Side-chain swaps in a minibinder against Thiomicrospira dUTP diphosphatase

The target, dUTP diphosphatase from Thiomicrospira: MQAKSQIEQVVAMQILLNERTVPNWMAHDLDWDSAILVETAEAIDSTDWKWWKHGETNMANLRVEAVDLLHFLISKALKQYRDSDFVVKTMLELVEHKGPNSLSYVDWLKQVALYTLENKVIKALQALFGLFDRLEMNLTDVHQAYMTKNLLNHYRQERGYKDADGDYLKMIEGEEDNVVFARLVASLGEEVLDIELLRATLFKAMDQAVEKARATNA

The starting minibinder, 65 residues long: MTDESKAKLIEIARARGGRLTEDDFVSVLKDELYKDSDLTLDEFLAEVDRLQEEFIAEYADIVRR

Here is the predicted structure of the unmutated complex.
Amino acid sequence: MQAKSQIEQVVAMQILLNERTVPNWMAHDLDWDSAILVETAEAIDSTDWKWWKHGETNMANLRVEAVDLLHFLISKALKQYRDSDFVVKTMLELVEHKGPNSLSYVDWLKQVALYTLENKVIKALQALFGLFDRLEMNLTDVHQAYMTKNLLNHYRQERGYKDADGDYLKMIEGEEDNVVFARLVASLGEEVLDIELLRATLFKAMDQAVEKARATNA
Amino acid sequence: MTDESKAKLIEIARARGGRLTEDDFVSVLKDELYKDSDLTLDEFLAEVDRLQEEFIAEYADIVRR
């Protein structure tokens, strides 16, 4: 029940984002393959793959890049199958039936790219869930990262994050806005299935946290 | 595989110069074979692979490898 709800919210959010970016996006031949390939390369470049340099994998970037890949792979699947219930059912089965976690970060990413180009989007999604497991991100972690990324950017835009007068409160009682928002997603996200009601609920809770912080310092 | 599913796959192949992908077979076969079945996803995909090979062999004059 919880896993299905989390997947339903992610798929519904992706449909909303795609429609806002390109109205009637299903009628367009958008190049999801190029988006996936570019993101895969960026994710590989977050690892320590370069044999000629000493470096460390940037785990925070790699997790972000893996979540970005989920956006494009869900979109590819939705375009291919034109059946969001099938996509939800498929993702739920992939989450519940994990294979062995034997591949490196780079090898998982190469499988995402390979299956994408072979037009085997279910296997590409399976490889991405293998990567998430290797990153020690369960479905709840993925859902939180996905929803926070998409809804926090929208919240910031609506609350004047980039306004020249600069009154947006980036630090809320000693925590960055993204940490506070992610905690609200974790506590509230699974109780509200309607994505527009979820957004309104999260934005109201975030406004209350900001108002409390301002009142404390006033 | 039903005659309706075969006709859909032939139509797709002809629109693309004989090219079909695994995802085309999944798109066409999910409602016939998976939606109301007891198959797991892995079992469905294995059946798709089998039917894909049979279809390509049967319709080799239309489908490119």

The site is mostly helical. The target's Tyr81, Phe86, Leu94 and Ile122 offer nonpolar surface, alongside polar Gln80 and Asn119 and charged Asp83, Lys89, Glu93 and Lys120. The binder meets them mainly with its second and third helices.

All structures and binding effects described here come from computation, with no experiment behind them. Each trial alters the parent, meaning the best design so far, and is compared with it.

1. What does K35L do to a binder loop where Lys35 only grazes the target's Lys89? The variant is predicted to bind far worse, so the starting design remains the parent. No reliable bound arrangement emerges. Leucine may suit this loop less well than a charged side chain, but the faint original contact does not explain so large an effect.

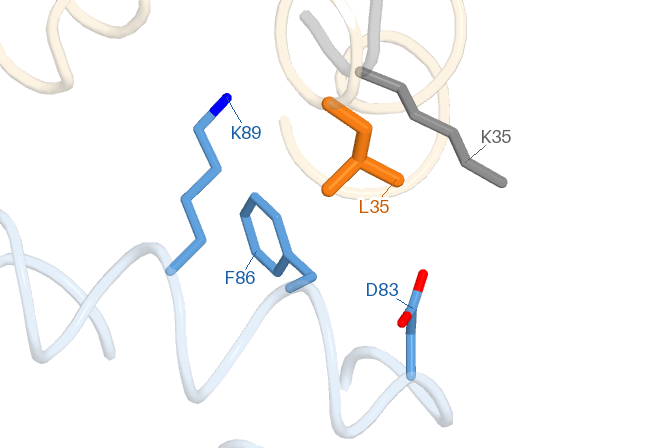
K35L is shown with the old side chain in gray, the new one in orange and the target's Asp83, Phe86 and Lys89 in blue. Throughout, dashed lines are the polar contacts of just the one model drawn; only those that persist from model to model count as bonds in the text.

2. How does A60P fare, given that the binder's Ala60 lies in a loop with no lasting target contact? The predicted effect is positive, and the swap is carried forward. Pro60 also stays off the target. Elsewhere, binder Lys30 now rests against target Asp83 and binder Lys35 gains a backbone hydrogen bond to target Lys89, while binder Glu22 loses its salt bridge to target Lys120. Proline restricts the backbone and may adjust the fit indirectly.

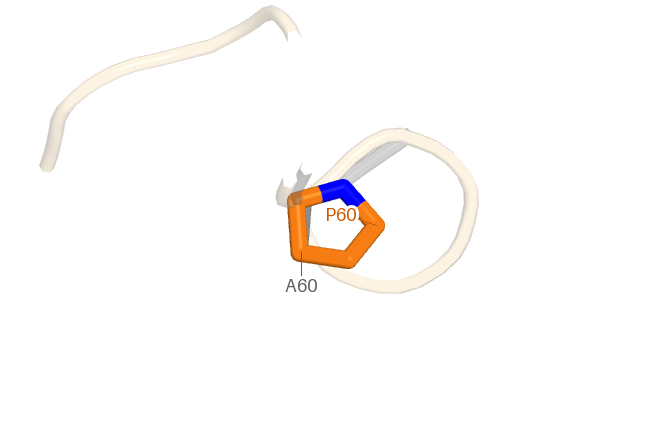
A60P is shown, with no target residue near enough to draw.

3. What follows from E53A, which replaces a glutamate in the binder's third helix that has no steady partner on the target? Predicted binding is essentially unchanged, and the parent keeps Glu53. Alanine finds no partner either, suggesting that this charge matters little to the interface.

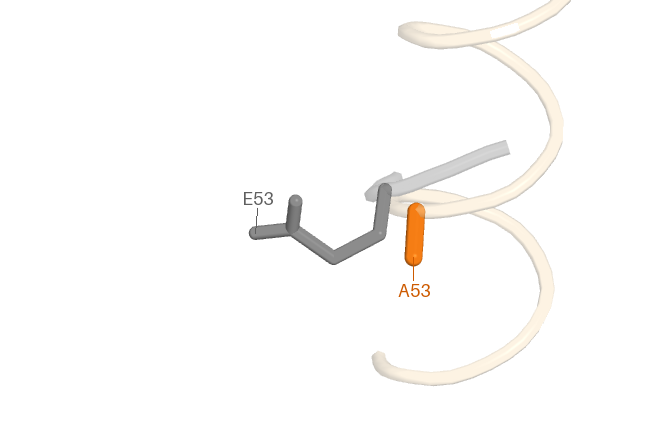
E53A appears without target residues, none being close by.

4. What happens with E22Q/Y34F, both in the binder's second helix? In the parent, Glu22 lies against target Lys120, while Tyr34 touches target Phe86 and Lys89 and hydrogen-bonds to Glu93. The double variant is predicted to bind better and becomes the parent. Gln22 still meets Lys120, and Phe34 preserves the ring's packing, giving up the Glu93 bond and making a backbone hydrogen bond to Lys89. The tyrosine hydroxyl seems dispensable in this combination, but this trial alone cannot credit either swap.

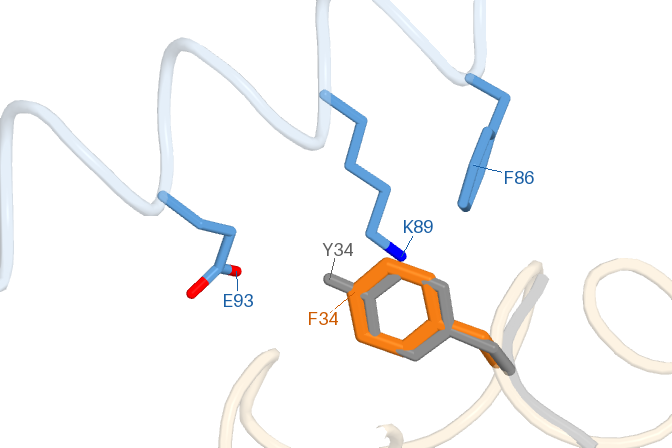
Y34F is shown beside the target's Phe86, Lys89 and Glu93.

5. How does T21Q affect the loop where binder Thr21 leans on target Asn119? The predicted effect is negative, and threonine stays. Gln21 keeps the contact and even adds a hydrogen bond to Asn119. One possible reason is that immobilizing a longer side chain and stripping away its water cost more than the bond returns.

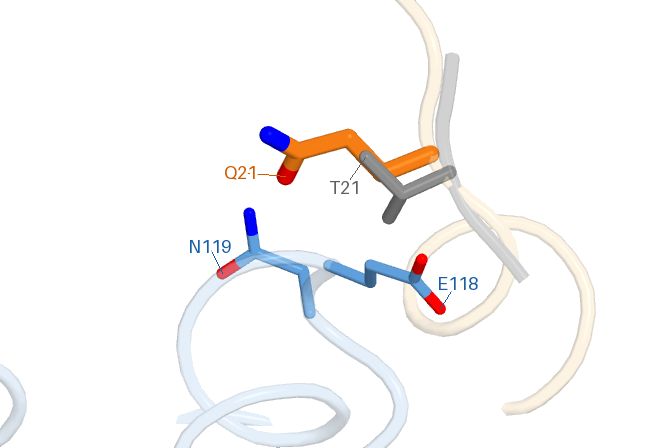
T21Q is shown with the target's Glu118 and Asn119.

6. What comes of Q22E, which restores the starting residue where binder Gln22 rests on target Lys120? This design is predicted to bind far worse, so Gln22 is retained. Glu22 only brushes target Lys120 and Lys123, and packing is lost between binder Lys30 and target Asp83 and between binder Leu41 and target Ile122. The reversal isolates position 22: with Phe34 present, the neutral amide is favored despite the nearby lysines. Perhaps a carboxylate that forms no salt bridge prefers to remain in water.

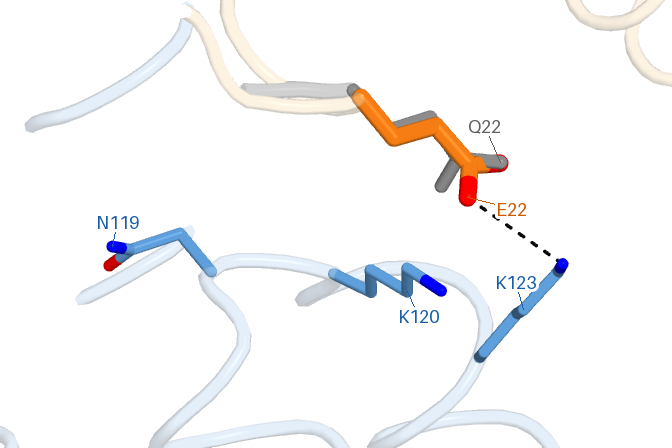
Q22E is shown near the target's Asn119, Lys120 and Lys123.

7. What does D23N change in the binder's second helix? Asp23 nestles against target Gln80, Asn119, Lys120 and Val121. Its side chain hydrogen-bonds to target Tyr81 and the Val121 backbone, and its own backbone bonds to Gln80 and Asn119. The predicted effect is strongly negative, and the swap is dropped. Asn23 bonds to Tyr81 and Asn119 but loses the bonds to Val121 and Gln80, while binder Thr21, Gln22 and Ser27 also lose contacts. Asparagine replaces an accepting oxygen with a donor group, which probably mismatches this network.

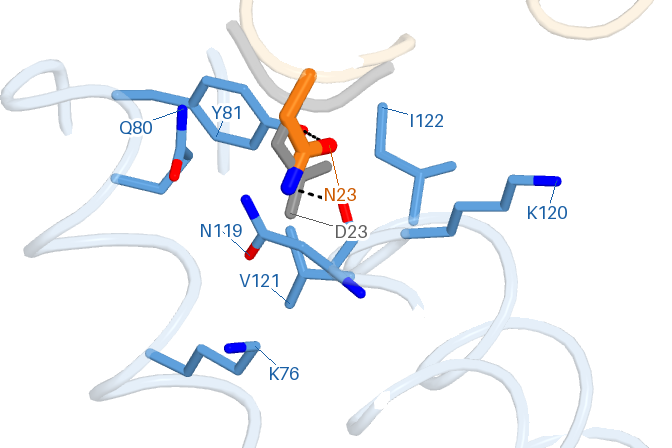
D23N is shown among target residues including Gln80, Tyr81, Asn119 and Val121.

8. How does the binder respond to D23T/S27N? Its Asp23 holds the network just described, and its Ser27, a helical turn away, hydrogen-bonds to the side chain and backbone of target Gln80. The variant is predicted to bind much worse, and neither swap is kept. It cannot be placed on the target with confidence. Both new residues are polar, but their shapes may misplace the bonding groups; their separate effects are unknown.

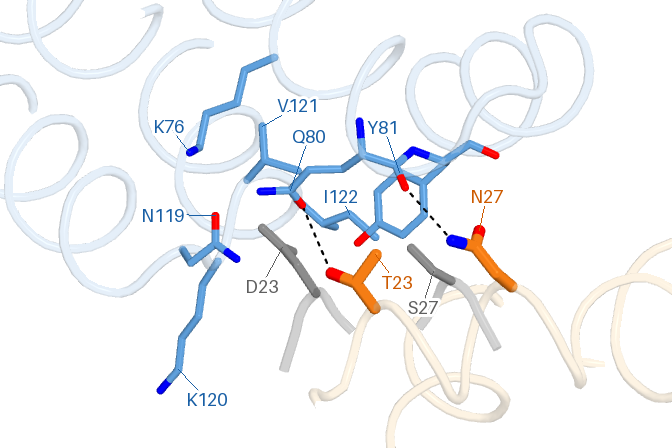
D23T/S27N is shown with target residues including Gln80, Tyr81 and Asn119.

9. What about D23L, which puts a nonpolar side chain of similar size where binder Asp23 bonds to target Tyr81 and Val121? A large negative effect is predicted, leaving the parent as it is. The modelled complex is too uncertain to show new contacts. Leucine's side chain cannot form hydrogen bonds, so it would likely leave the target's polar groups without partners.

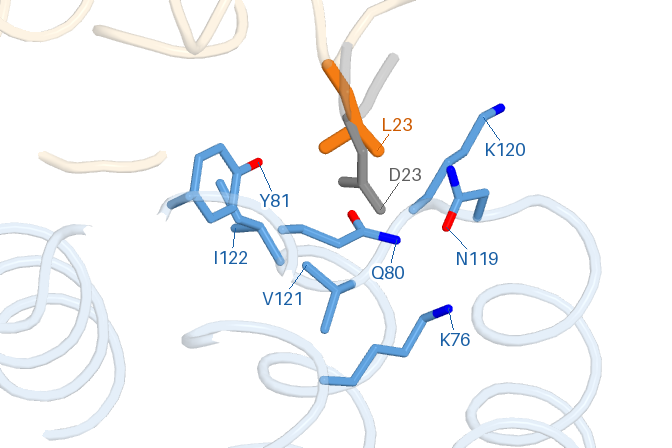
D23L is shown with nearby target residues including Tyr81, Asn119 and Val121.

10. What is the effect of V26T, where the binder's second helix presses Val26 against target Tyr81 and Phe86? The design is predicted to bind far worse, and valine remains. No dependable binding position is found. Threonine has nearly the shape of valine, with a hydroxyl in place of a methyl, so the likely problem is added polarity against the aromatic rings.

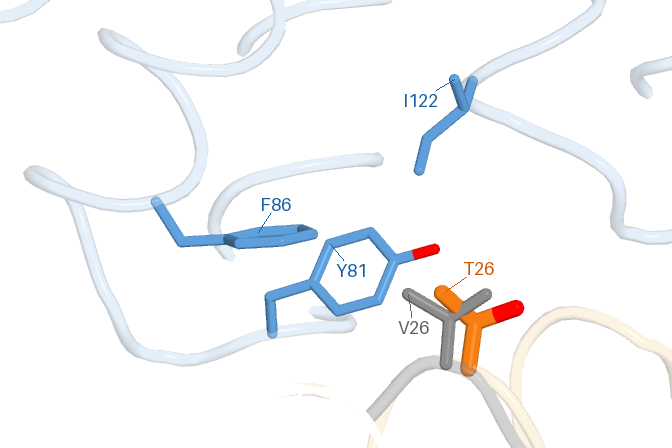
V26T is shown beside the target's Tyr81, Phe86 and Ile122.

11. How does Q22W/D23L turn out, changing both the binder's Gln22, which touches target Lys120, and its hydrogen-bonded neighbor Asp23? The predicted effect is sharply negative, and both swaps are discarded. There is no trustworthy complex to inspect. D23L alone has a similar outcome, so it could account for the loss; tryptophan offers no rescue, but its own effect is unresolved.

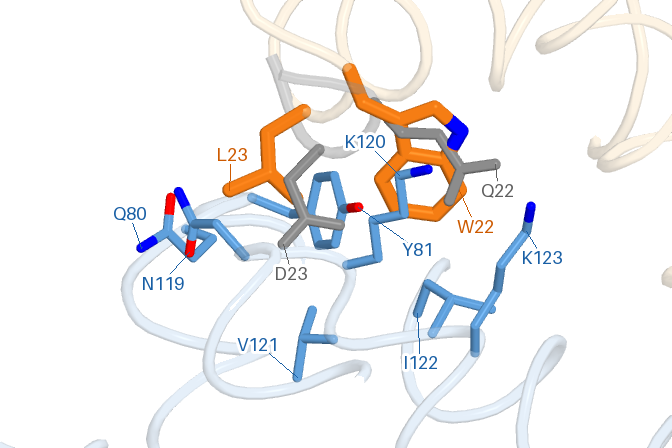
Q22W/D23L is shown with target residues including Tyr81, Asn119, Lys120 and Lys123.

12. What happens when K30E reverses a charge in the binder's second helix? Lys30 forms a salt bridge with target Asp83 and lies against both that residue and Phe86. The variant is predicted to bind far worse, so the parent keeps lysine. Its placement on the target is uncertain. Glutamate would plausibly turn attraction into repulsion, especially with the binder's Asp31 also near Asp83.

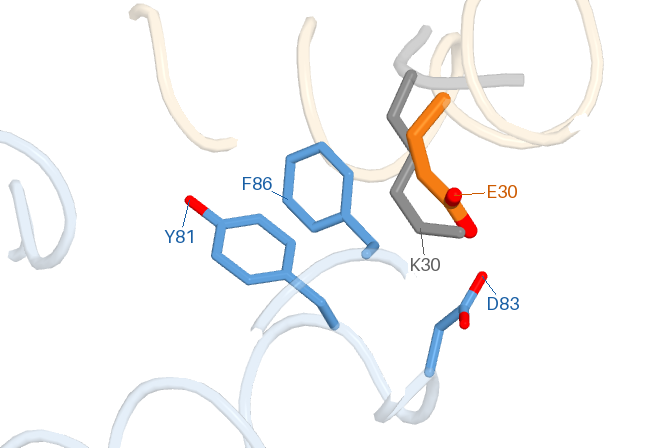
K30E is shown with the target's Tyr81, Asp83 and Phe86.

13. What does D42R do in the binder's third helix, where Asp42 makes only glancing contact with target Gln126? The predicted effect is large and negative, and Asp42 stays. Arg42 finds no lasting target contact, and binder Lys30 loses its packing against target Asp83. The charge reversal might disturb the helix or its seating, though the contacts give no clear explanation.

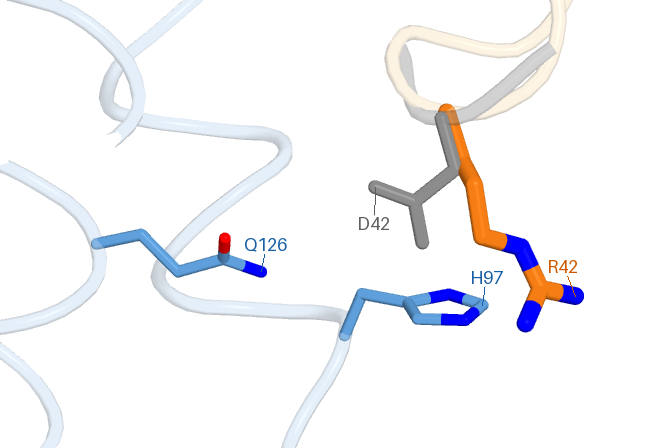
D42R is shown near the target's His97 and Gln126.

14. How does I56A fare, trimming an isoleucine in the binder's third helix that has no steady contact with the target? The variant is predicted to bind better and becomes the parent. Ala56 does not engage the target either, so direct contacts cannot explain the gain. Alanine favors helices and takes up less room, which may help the binder settle into a suitable shape.

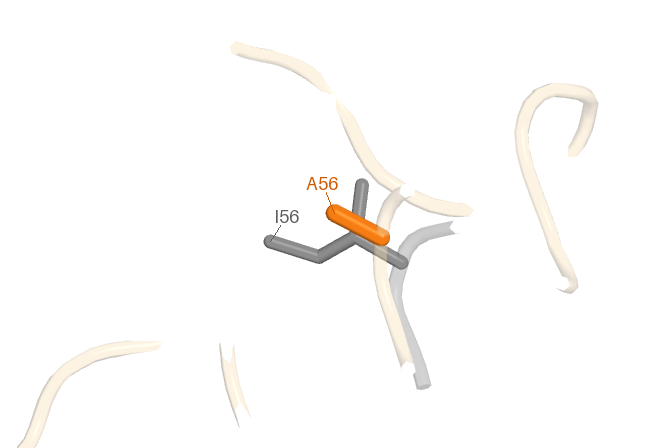
I56A is shown, with no target residue within drawing range.

15. What results from K30Y/F34L? Binder Lys30 pairs with target Asp83 and touches Phe86, while binder Phe34 lies against target Phe86 and Lys89. Together the swaps have a strongly negative predicted effect, and the parent stands. No convincing bound structure is obtained. Losing the salt bridge and reshaping the packing around Phe86 could both contribute, and the trial cannot separate them.

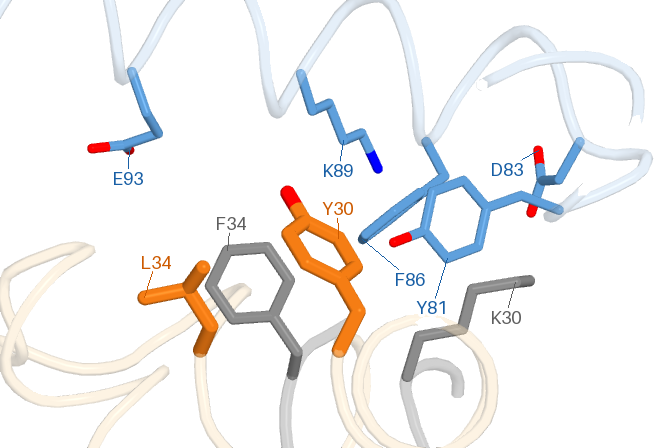
K30Y/F34L is shown with target residues including Asp83, Phe86 and Lys89.

16. What does K30V do, placing a short, uncharged side chain where binder Lys30 reaches target Asp83 and Phe86? It is predicted to bind far worse and is not adopted. The variant has no well-defined position on the target. Since valine and glutamate both fare poorly, repulsion alone is an unlikely explanation; the position probably needs lysine's positive charge, its reach or both.

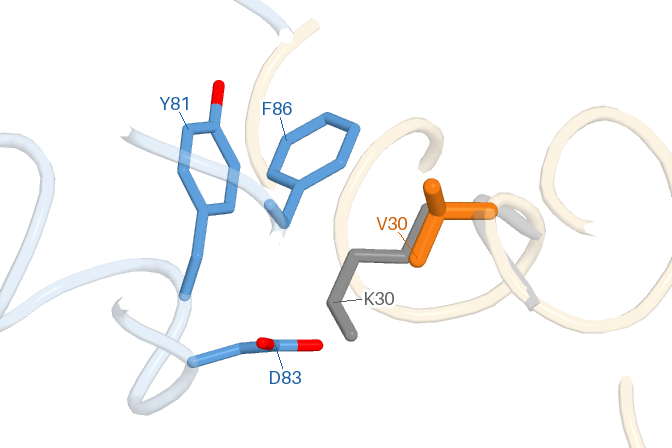
K30V is laid onto the parent's pose, beside the target's Tyr81, Asp83 and Phe86.

The best design overall comes from trial 14, carries E22Q/Y34F/I56A/A60P and is predicted to bind far better than the start, with a confidently modelled interface.

Its sequence: MTDESKAKLIEIARARGGRLTQDDFVSVLKDELFKDSDLTLDEFLAEVDRLQEEFAAEYPDIVRR

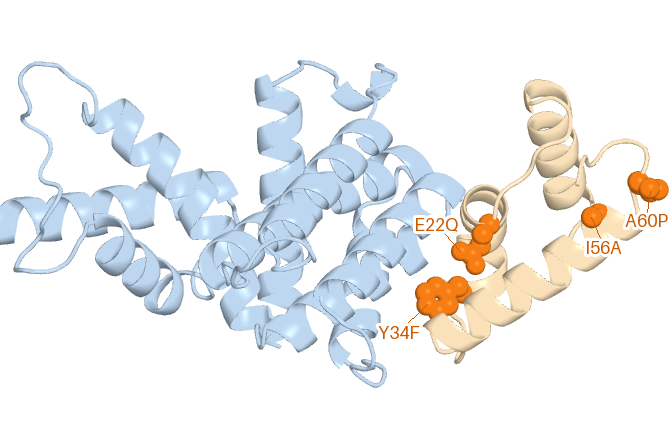
The whole final complex is shown with the target in pale blue, the binder in pale orange and the side chains that differ from the start as orange spheres.

What does this target want from a binder? The predictions favor an interface built around the binder's second helix. Position 23 calls for aspartate, which accepts hydrogen bonds from target Tyr81 and the Val121 backbone. Position 26 suits nonpolar valine against target Tyr81 and Phe86, and position 30 suits lysine, long and positive, opposite target Asp83. Threonine is preferred to glutamine at 21, and glutamine to glutamate at 22, at least alongside Phe34.

In the final model, binder Ser27 bonds to target Gln80, binder Phe34 covers target Phe86 and Lys89, and binder Leu41 and Leu45 meet the nonpolar surface at target Ile122, although no single swap tests these roles. Away from the site, the predictions favor Ala56 and Pro60 in the binder, presumably through effects on its shape.

They argue against an amide or a nonpolar side chain at binder position 23, a hydroxyl at 26, an acid at 22 or 30, and a short nonpolar residue at 30. They also disfavor leucine at 35 and arginine at 42, so a residue that touches the target only lightly should not be assumed free to change.